Client: The target is a Bro-N domain-containing protein from Haematospirillum.

Target sequence: MHHSNAPPENNGAVTDLFVFEDCRIRTLIDKNGEPWFVAKDIATILGYERTADAVRAHCKARRKAQIPTQGGLQEMIIIPEQDVCRLVMRSRLPGAERFEKWIASKINTFLPVTL

Starting binder: SKLKVNLKFNLKDKDDKKLLEKYAKELIKAYEDDDEKEVKKTQEEMLKEMKKNPKIALDIKKMARRINFNAVMNAGGKKEAYFKIYEKYMKKMD

Co-folded model of the target and the binder:
């Protein structure tokens, strides 16, 4: 049976929508309560030109999920917290520190870890 | 610097809950003190506990991941060093 790489089973519904400086970040929660982020939203904020290239170069746990858009459901790359860190480490934008503190605060406020 | 880590302890087993709370406090304090040696020591202890106590292994892993994430995002000039620790221990806990 193969199910180790399955996307979250929330039927592609965006669980939370965060806004950083007018940029939206779409987030999904998996069955273990762990957050996943639409990679394009993160890569755009961090100044990467092509999301797929950035993810291939720096991320280790990418998955795909069906994400609602104005044109209907689209299959998009999603990444976990650890891959957000990897993209942050390689960002060349001078303002990344504001994003780093902001995203940590949002995750803590809205996505607490339940033990 | 202070780390704001939102952990909710809902475990039914009182001893397991106390143990997780202890590790969380130690790891957070180690990062706040910039004590990299204590950060590594605490995570090695958590790894050993995961092996001895599979019942709470996922909880230990989830807790470590969130604390490590917050530490990296708030690390400033220590970001690279803290991320290396994060990658090492999350890999070991997998």
């Amino acid at each position: 049976m193969h199910h180790s790489n399955a996307p979250p089973e929330n039927n592609g519904a965006v669980t939370d929508l965060f806004v950083f400086e007018d940029c939206r970040i779409r987030t999904l929660i998996d069955k273990n309560g762990e957050p996943w982020f639409v990679a394009k939203d993160i890569a755009t904020i961090l100044g990467y030109e092509r999301t797929a290239d950035a993810v291939r170069a720096h991320c280790k746990a990418r998955r795909k999920a069906q994400i609602p858009t104005q044109g209907g459901l689209q299959e998009m790359i999603i990444i976990p917290e650890q891959d957000v860190c990897r993209l942050v480490m390689r960002s060349r934008l001078p303002g990344a520190e504001r994003f780093e503190k902001w995203i940590a605060s949002k995750i803590n406020t809205f996505l607490p870890v339940t033990l | 610097s202070k780390l704001k880590v939102n952990l909710k302890f809902n475990l039914k087993d009182k001893d397991d809950k106390k143990l997780l709370e202890k590790y969380a406090k130690e790891l957070i304090k180690a990062y706040e003190d910039d004590d990299e040696k204590e950060v590594k020591k605490t995570q090695e202890e958590m790894l050993k506990e995961m092996k001895k106590n599979p019942k709470i292994a996922l909880d230990i892993k989830k807790m470590a991941r969130r604390i490590n994430f917050n530490a990296v995002m708030n690390a400033g000039g220590k970001k690279e060093a803290y991320f290396k620790i994060y990658e090492k221990y999350m890999k070991k806990m997998d």

Consultant: All structures and binding effects here are computed predictions, with no experimental measurement behind them.

Client: The first trial swaps K8M and N10V in the binder. K8, on its strand, pairs backbones with target V113 and L115; N10, in the following loop, touches target T114 and pairs with L115.

Consultant: Computed binding goes down sharply. Both backbone bonds to L115 disappear, suggesting that side chains matter even where the backbone does the pairing. The starting binder remains the current lead.

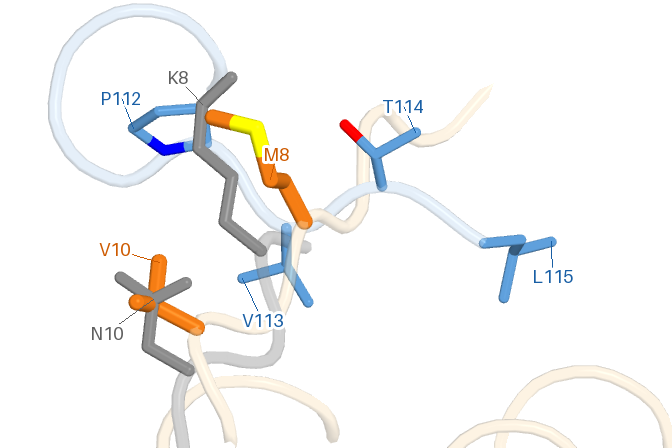
K8M and N10V beside target P112 to L115, with old side chains gray, new ones orange and target residues blue. Throughout, dashed lines are the polar contacts of just the one model drawn; only those that persist from model to model count as bonds in the text.

Client: What about T42V and N70I? T42, in helix 2, has no lasting target contact; N70, in helix 3, hydrogen-bonds to target N108.

Consultant: Computed binding goes up, and both swaps enter the current lead. I70 rests against N108, while V42 stays off the target. Nonpolar packing may suit this spot better than a hydrogen bond, though either swap could contribute.

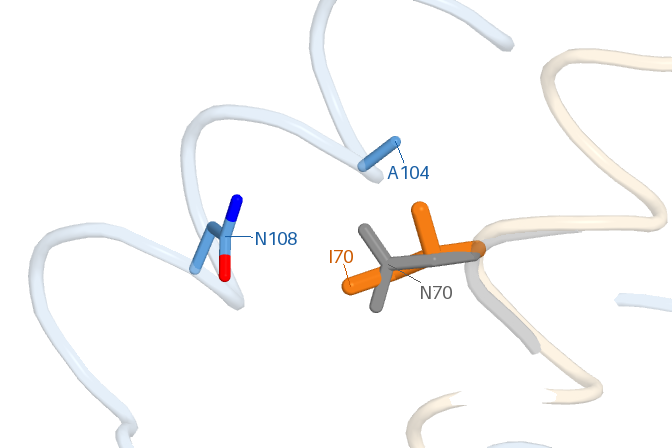
N70I beside target A104 and N108.

Client: And F9Y with E87H? The strand's F9 lies against target L115, and E87, in helix 4, forms salt bridges with target K60 and R86.

Consultant: It sends computed binding far down. Y9 still meets L115, but H87 only grazes its partners. A mostly neutral histidine is probably a poor match for that positive patch.

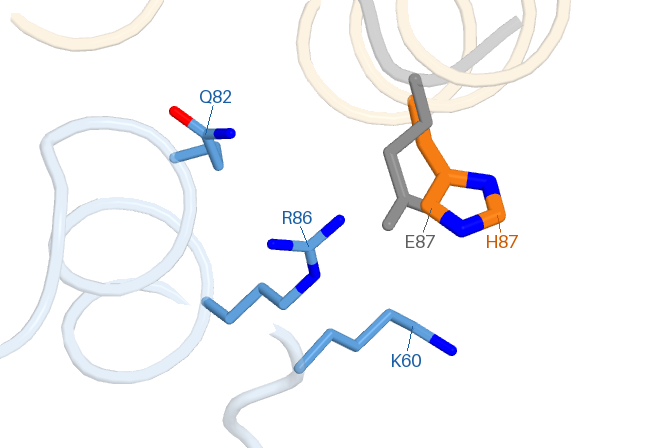
E87H with target K60, Q82 and R86.

Client: Next are L7M and N74W. On the strand, L7 touches target V113; in helix 3, N74 hydrogen-bonds to target K101.

Consultant: Computed binding goes down steeply. M7 merely brushes target V113 and L115, and W74 hardly meets K101. Looser packing and the lost hydrogen bond may both count.

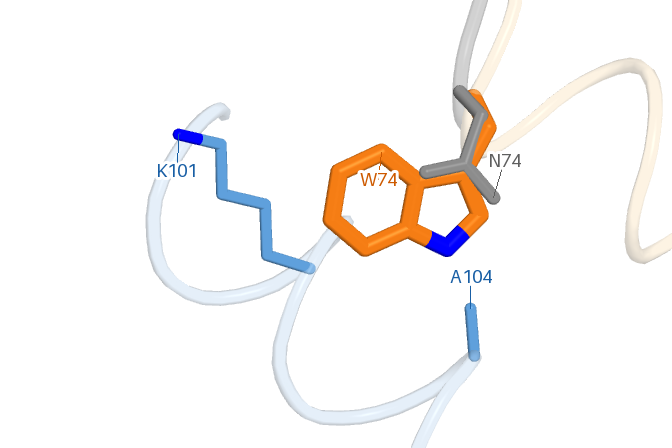
N74W near target K101 and A104.

Client: How about F69L and V72S in helix 3? F69 sits against target E81, C85 and I107, while V72 skims C85.

Consultant: Down goes computed binding, by a lot. L69 meets target E81, Q82 and C85 but misses I107, S72 has no stable contact, and binder M73 loses some packing. The smaller side chains probably underfill this largely hydrophobic patch.

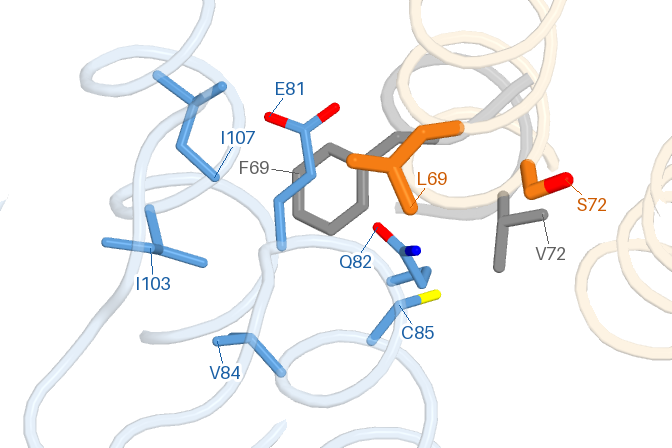
F69L and V72S with target E81, C85 and I107.

Client: What of K12E, in the loop after the strand, and Q43M, in helix 2? Neither original residue keeps contact with the target.

Consultant: Computed binding goes up, so the current lead takes both. Neither new residue holds a target contact, although binder R65 gains contact with target Q82, and binder R66 packs against target E81. The effect may be indirect; the contacts leave its cause unclear.

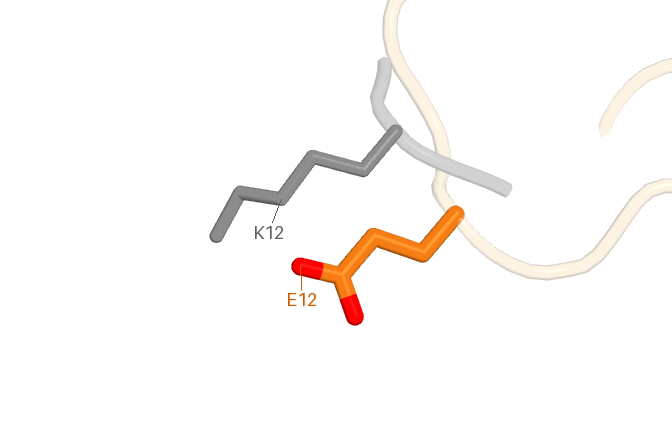
K12E, with no target residue near enough to draw.

Client: Then R65K and I70N, in helix 3? R65 forms a salt bridge with target E34 and contacts Q82; I70 leans on target A104 and N108.

Consultant: Computed binding goes down heavily. K65 keeps the bridge but trades Q82 for target E81, and N70 scarcely reaches either partner. That fits a preference for isoleucine at 70, though R65K may share the cost.

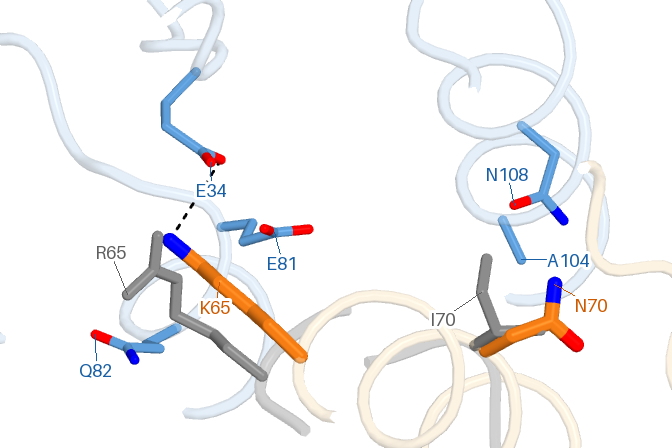
R65K and I70N with target E34, Q82, A104 and N108.

Client: What happens with N6T and M73S? N6, just before the strand, hydrogen-bonds to target N108 and V113. M73, in helix 3, nestles among target V84, C85, V88, E100, I103 and A104.

Consultant: Computed binding goes far down, and no reliable bound arrangement emerges. New contacts cannot be read, but tiny, polar serine would plausibly leave methionine's pocket empty.

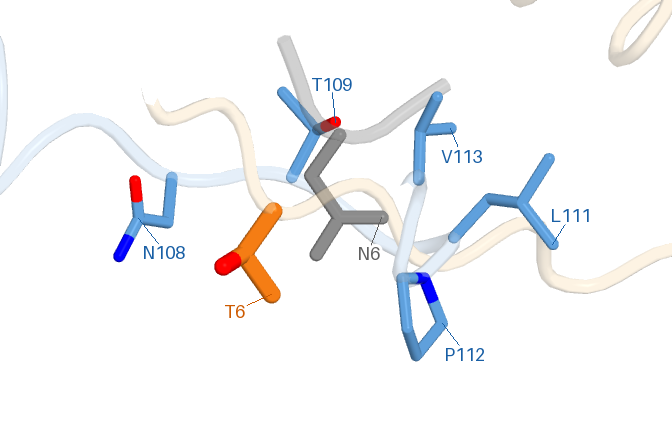
N6T near target N108, P112 and V113.

Client: And F9E with K79R? F9 touches target L115; K79, in helix 4, lies along target V88 and M89 and pairs with E100's charge.

Consultant: This takes computed binding down sharply. R79 keeps M89 and E100, but E9 leaves L115, and binder L11 loses its backbone bond there. A charge beside that leucine probably loosens the strand pairing.

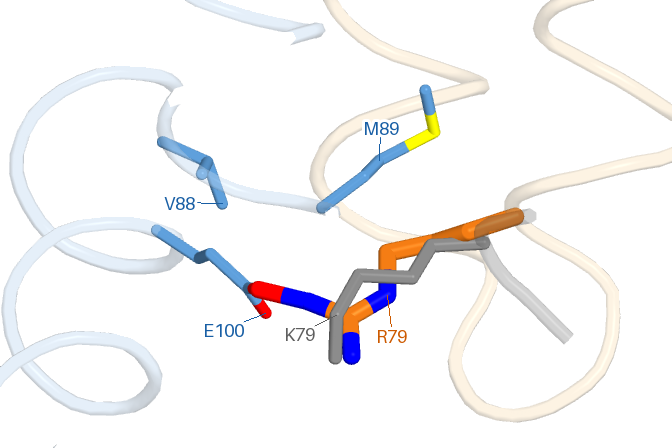
K79R with target V88, M89 and E100.

Client: How do N74E and F83W fare? N74 now grazes target K101 and A104; F83, in helix 4, covers target Q82, C85, R86 and M89.

Consultant: Computed binding goes down. E74 settles against A104, W83 loses Q82, and binder F69 and M73 both lose target V84. The larger ring may disturb nearby packing, though its effect is not isolated.

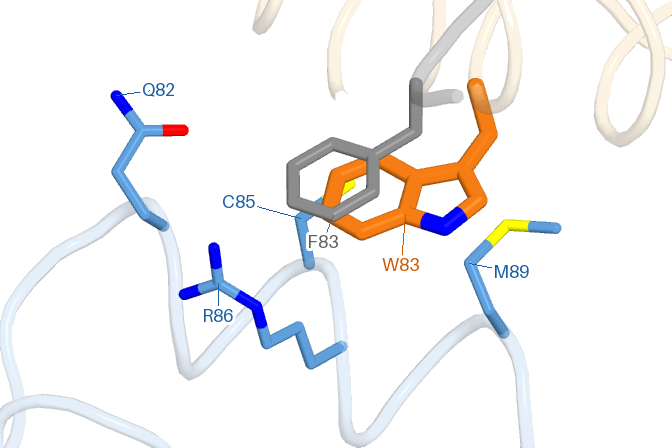
F83W with target Q82, C85, R86 and M89.

Client: What about I70M and M73H? I70 touches target A104 and N108, and M73 fills the pocket around target V84, V88 and I103.

Consultant: Here computed binding goes down. M70 keeps the same partners. H73 gains a hydrogen bond to target E100 but loses those hydrophobic residues, apparently a poor exchange.

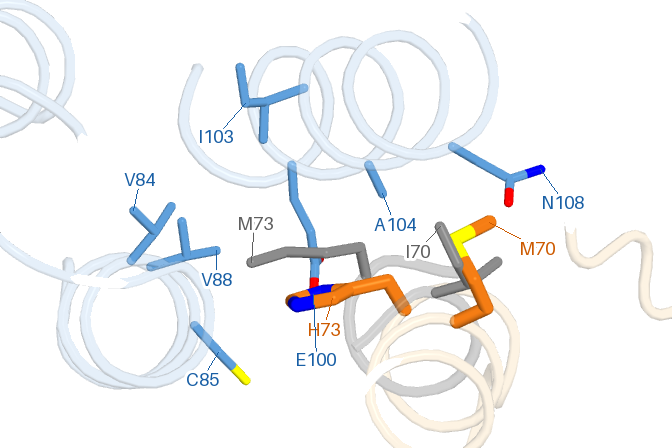
M73H and I70M with target V88, E100, A104 and N108.

Client: And K8T with R66K? K8 touches target P112 besides pairing backbones. R66, in helix 3, forms a salt bridge with target E81, touches I107 and V113, and bonds to L111's backbone.

Consultant: Computed binding goes a long way down. T8 keeps the pairing but trades P112 for target T114. K66 still bonds to L111 yet loses E81 and I107. Arginine's broader, longer tip probably links partners that lysine cannot span.

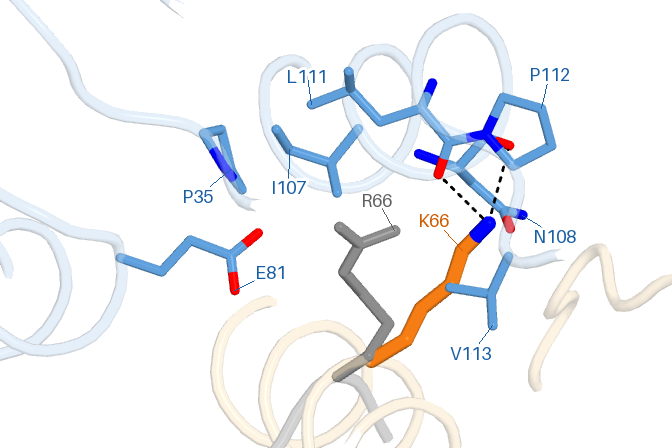
R66K with target E81, I107, L111 and V113.

Client: Next, M73V and F83Y? M73 occupies its hydrophobic pocket, and F83 spans target Q82, C85, R86 and M89.

Consultant: The pair drives computed binding far down. V73 reaches only target E100, K101 and A104, and Y83 loses Q82. Valine is nonpolar but seems too short for the pocket.

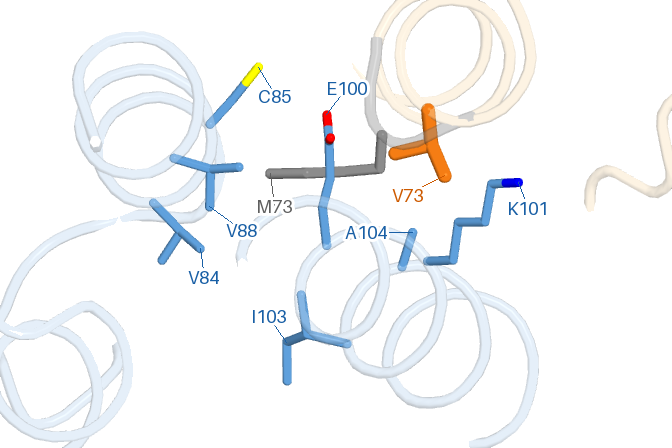
M73V with target V84, V88, E100, I103 and A104.

Client: What of V5N and D59Y? V5, in the loop before the strand, brushes target N108; D59, in helix 3, brushes target L115.

Consultant: Computed binding goes down greatly, and the binder's placement becomes uncertain. Such light original contacts do not explain the drop.

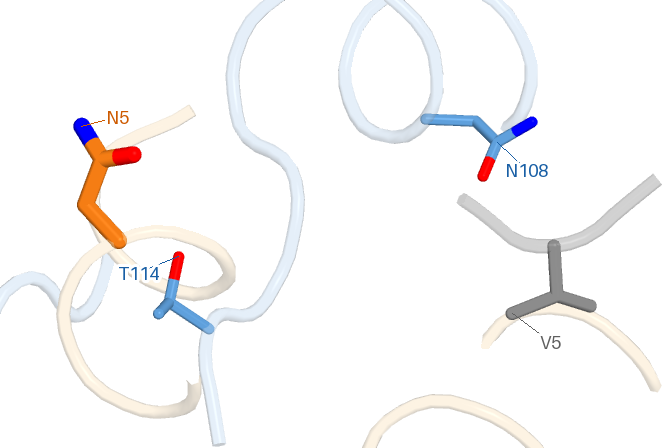
V5N laid onto the earlier design's pose, near target N108 and T114.

Client: How about R65K with F69A? R65 engages target E34 and Q82; F69 presses on target E81, V84, C85 and I107.

Consultant: Computed binding goes down steeply. K65 keeps its salt bridge, but A69 retains only E81, and binder M73 loses part of its pocket. As with leucine at 69, removing the ring probably weakens neighboring packing too.

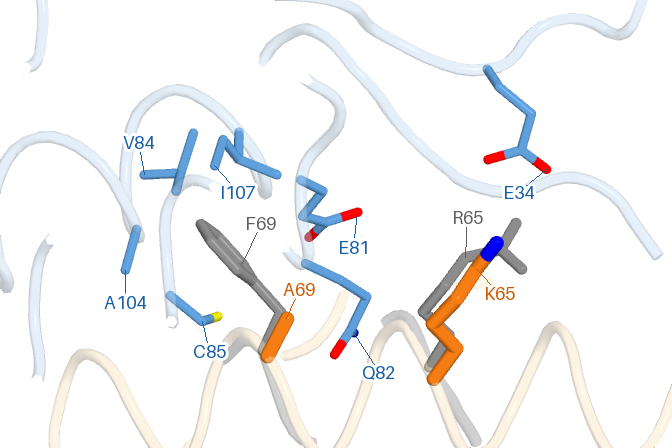
F69A and R65K with target E34, E81, C85 and I107.

Client: And I70F with K79Y? I70 meets target A104 and N108; K79 meets target V88, M89 and E100.

Consultant: They bring computed binding sharply down. F70 adds target I107, but Y79 keeps only M89. The lost salt bridge to E100 is a likely cost, and the bulkier F70 may also crowd binder M73, which loses target I103.

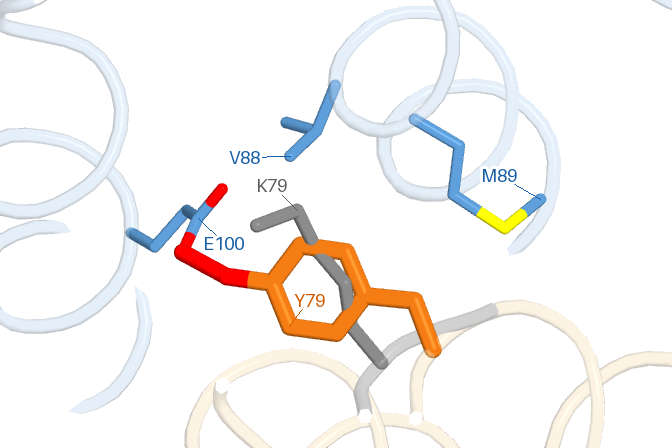
K79Y beside target V88, M89 and E100.

Client: What about E32D and Y86M? Binder E32, in helix 1, has no regular target partner; binder Y86, in helix 4, touches target Q82.

Consultant: Computed binding holds about level, and the current lead stays. D32 remains off the target, while M86 touches target C85 instead. Both positions seem to tolerate these swaps.

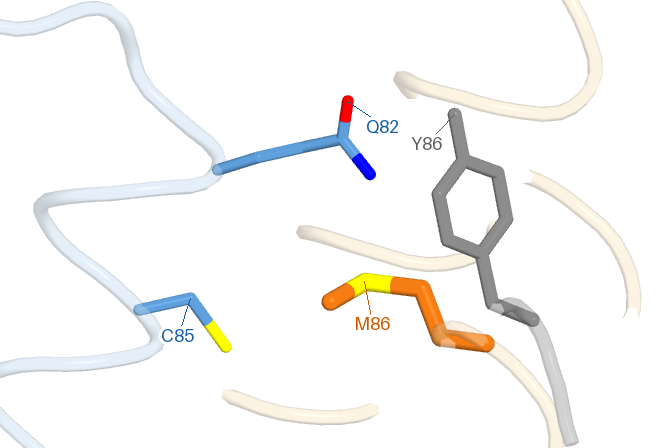
Y86M with target Q82 and C85.

Client: And L7E with D59F? L7 rests on target V113, and D59 lightly meets target L115.

Consultant: Computed binding goes far down. Neither new residue keeps a target contact, the binder shifts, and its N6 loses target N108. A charge facing nonpolar V113 may dislodge the strand, though both trials with an aromatic residue at 59 fare badly.

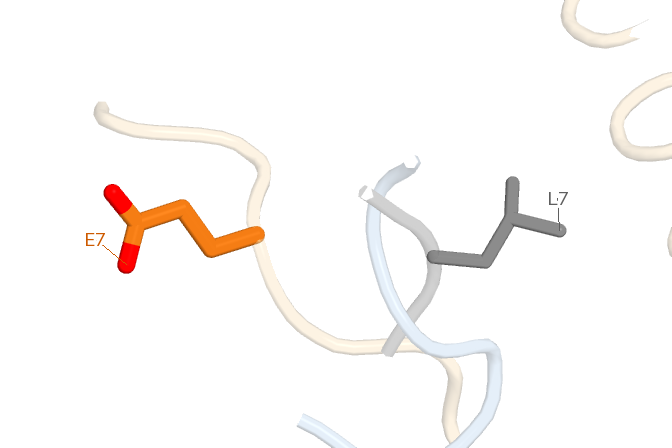
L7E with the old binder laid onto the new pose, and no target residue close enough to draw.

Client: Which design comes out best?

Consultant: The one carrying K12E, T42V, Q43M and N70I, with computed binding far above the start.

Final binder: SKLKVNLKFNLEDKDDKKLLEKYAKELIKAYEDDDEKEVKKVMEEMLKEMKKNPKIALDIKKMARRINFIAVMNAGGKKEAYFKIYEKYMKKMD

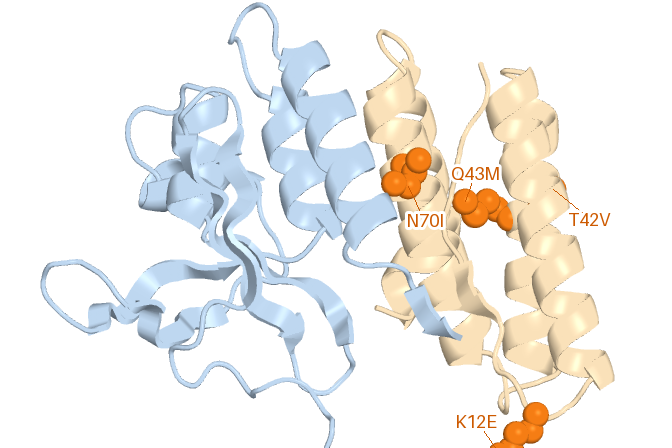
The final complex, with the target pale blue, the binder pale orange and changed side chains as orange spheres.

Client: So what does this target want from a binder?

Consultant: The predictions favor a strand and flanking loops, binder N6 to L11, paired with the target's V113 to L115, with nonpolar L7 and F9 covering those two side chains. Against the target's helices, they favor a hydrophobic binder face: phenylalanine at 69 and 83, isoleucine at 70 and a long, flexible methionine at 73. Around it, they favor matched charges: binder R65 with target E34, binder R66 with target E81, binder K79 with target E100, and binder E87 with target K60 and R86.

They disfavor negative charges at binder 7 and 9, smaller residues at 69, short or polar ones at 73, and broken salt bridges. Since every trial pairs its swaps, each single-position preference remains an inference.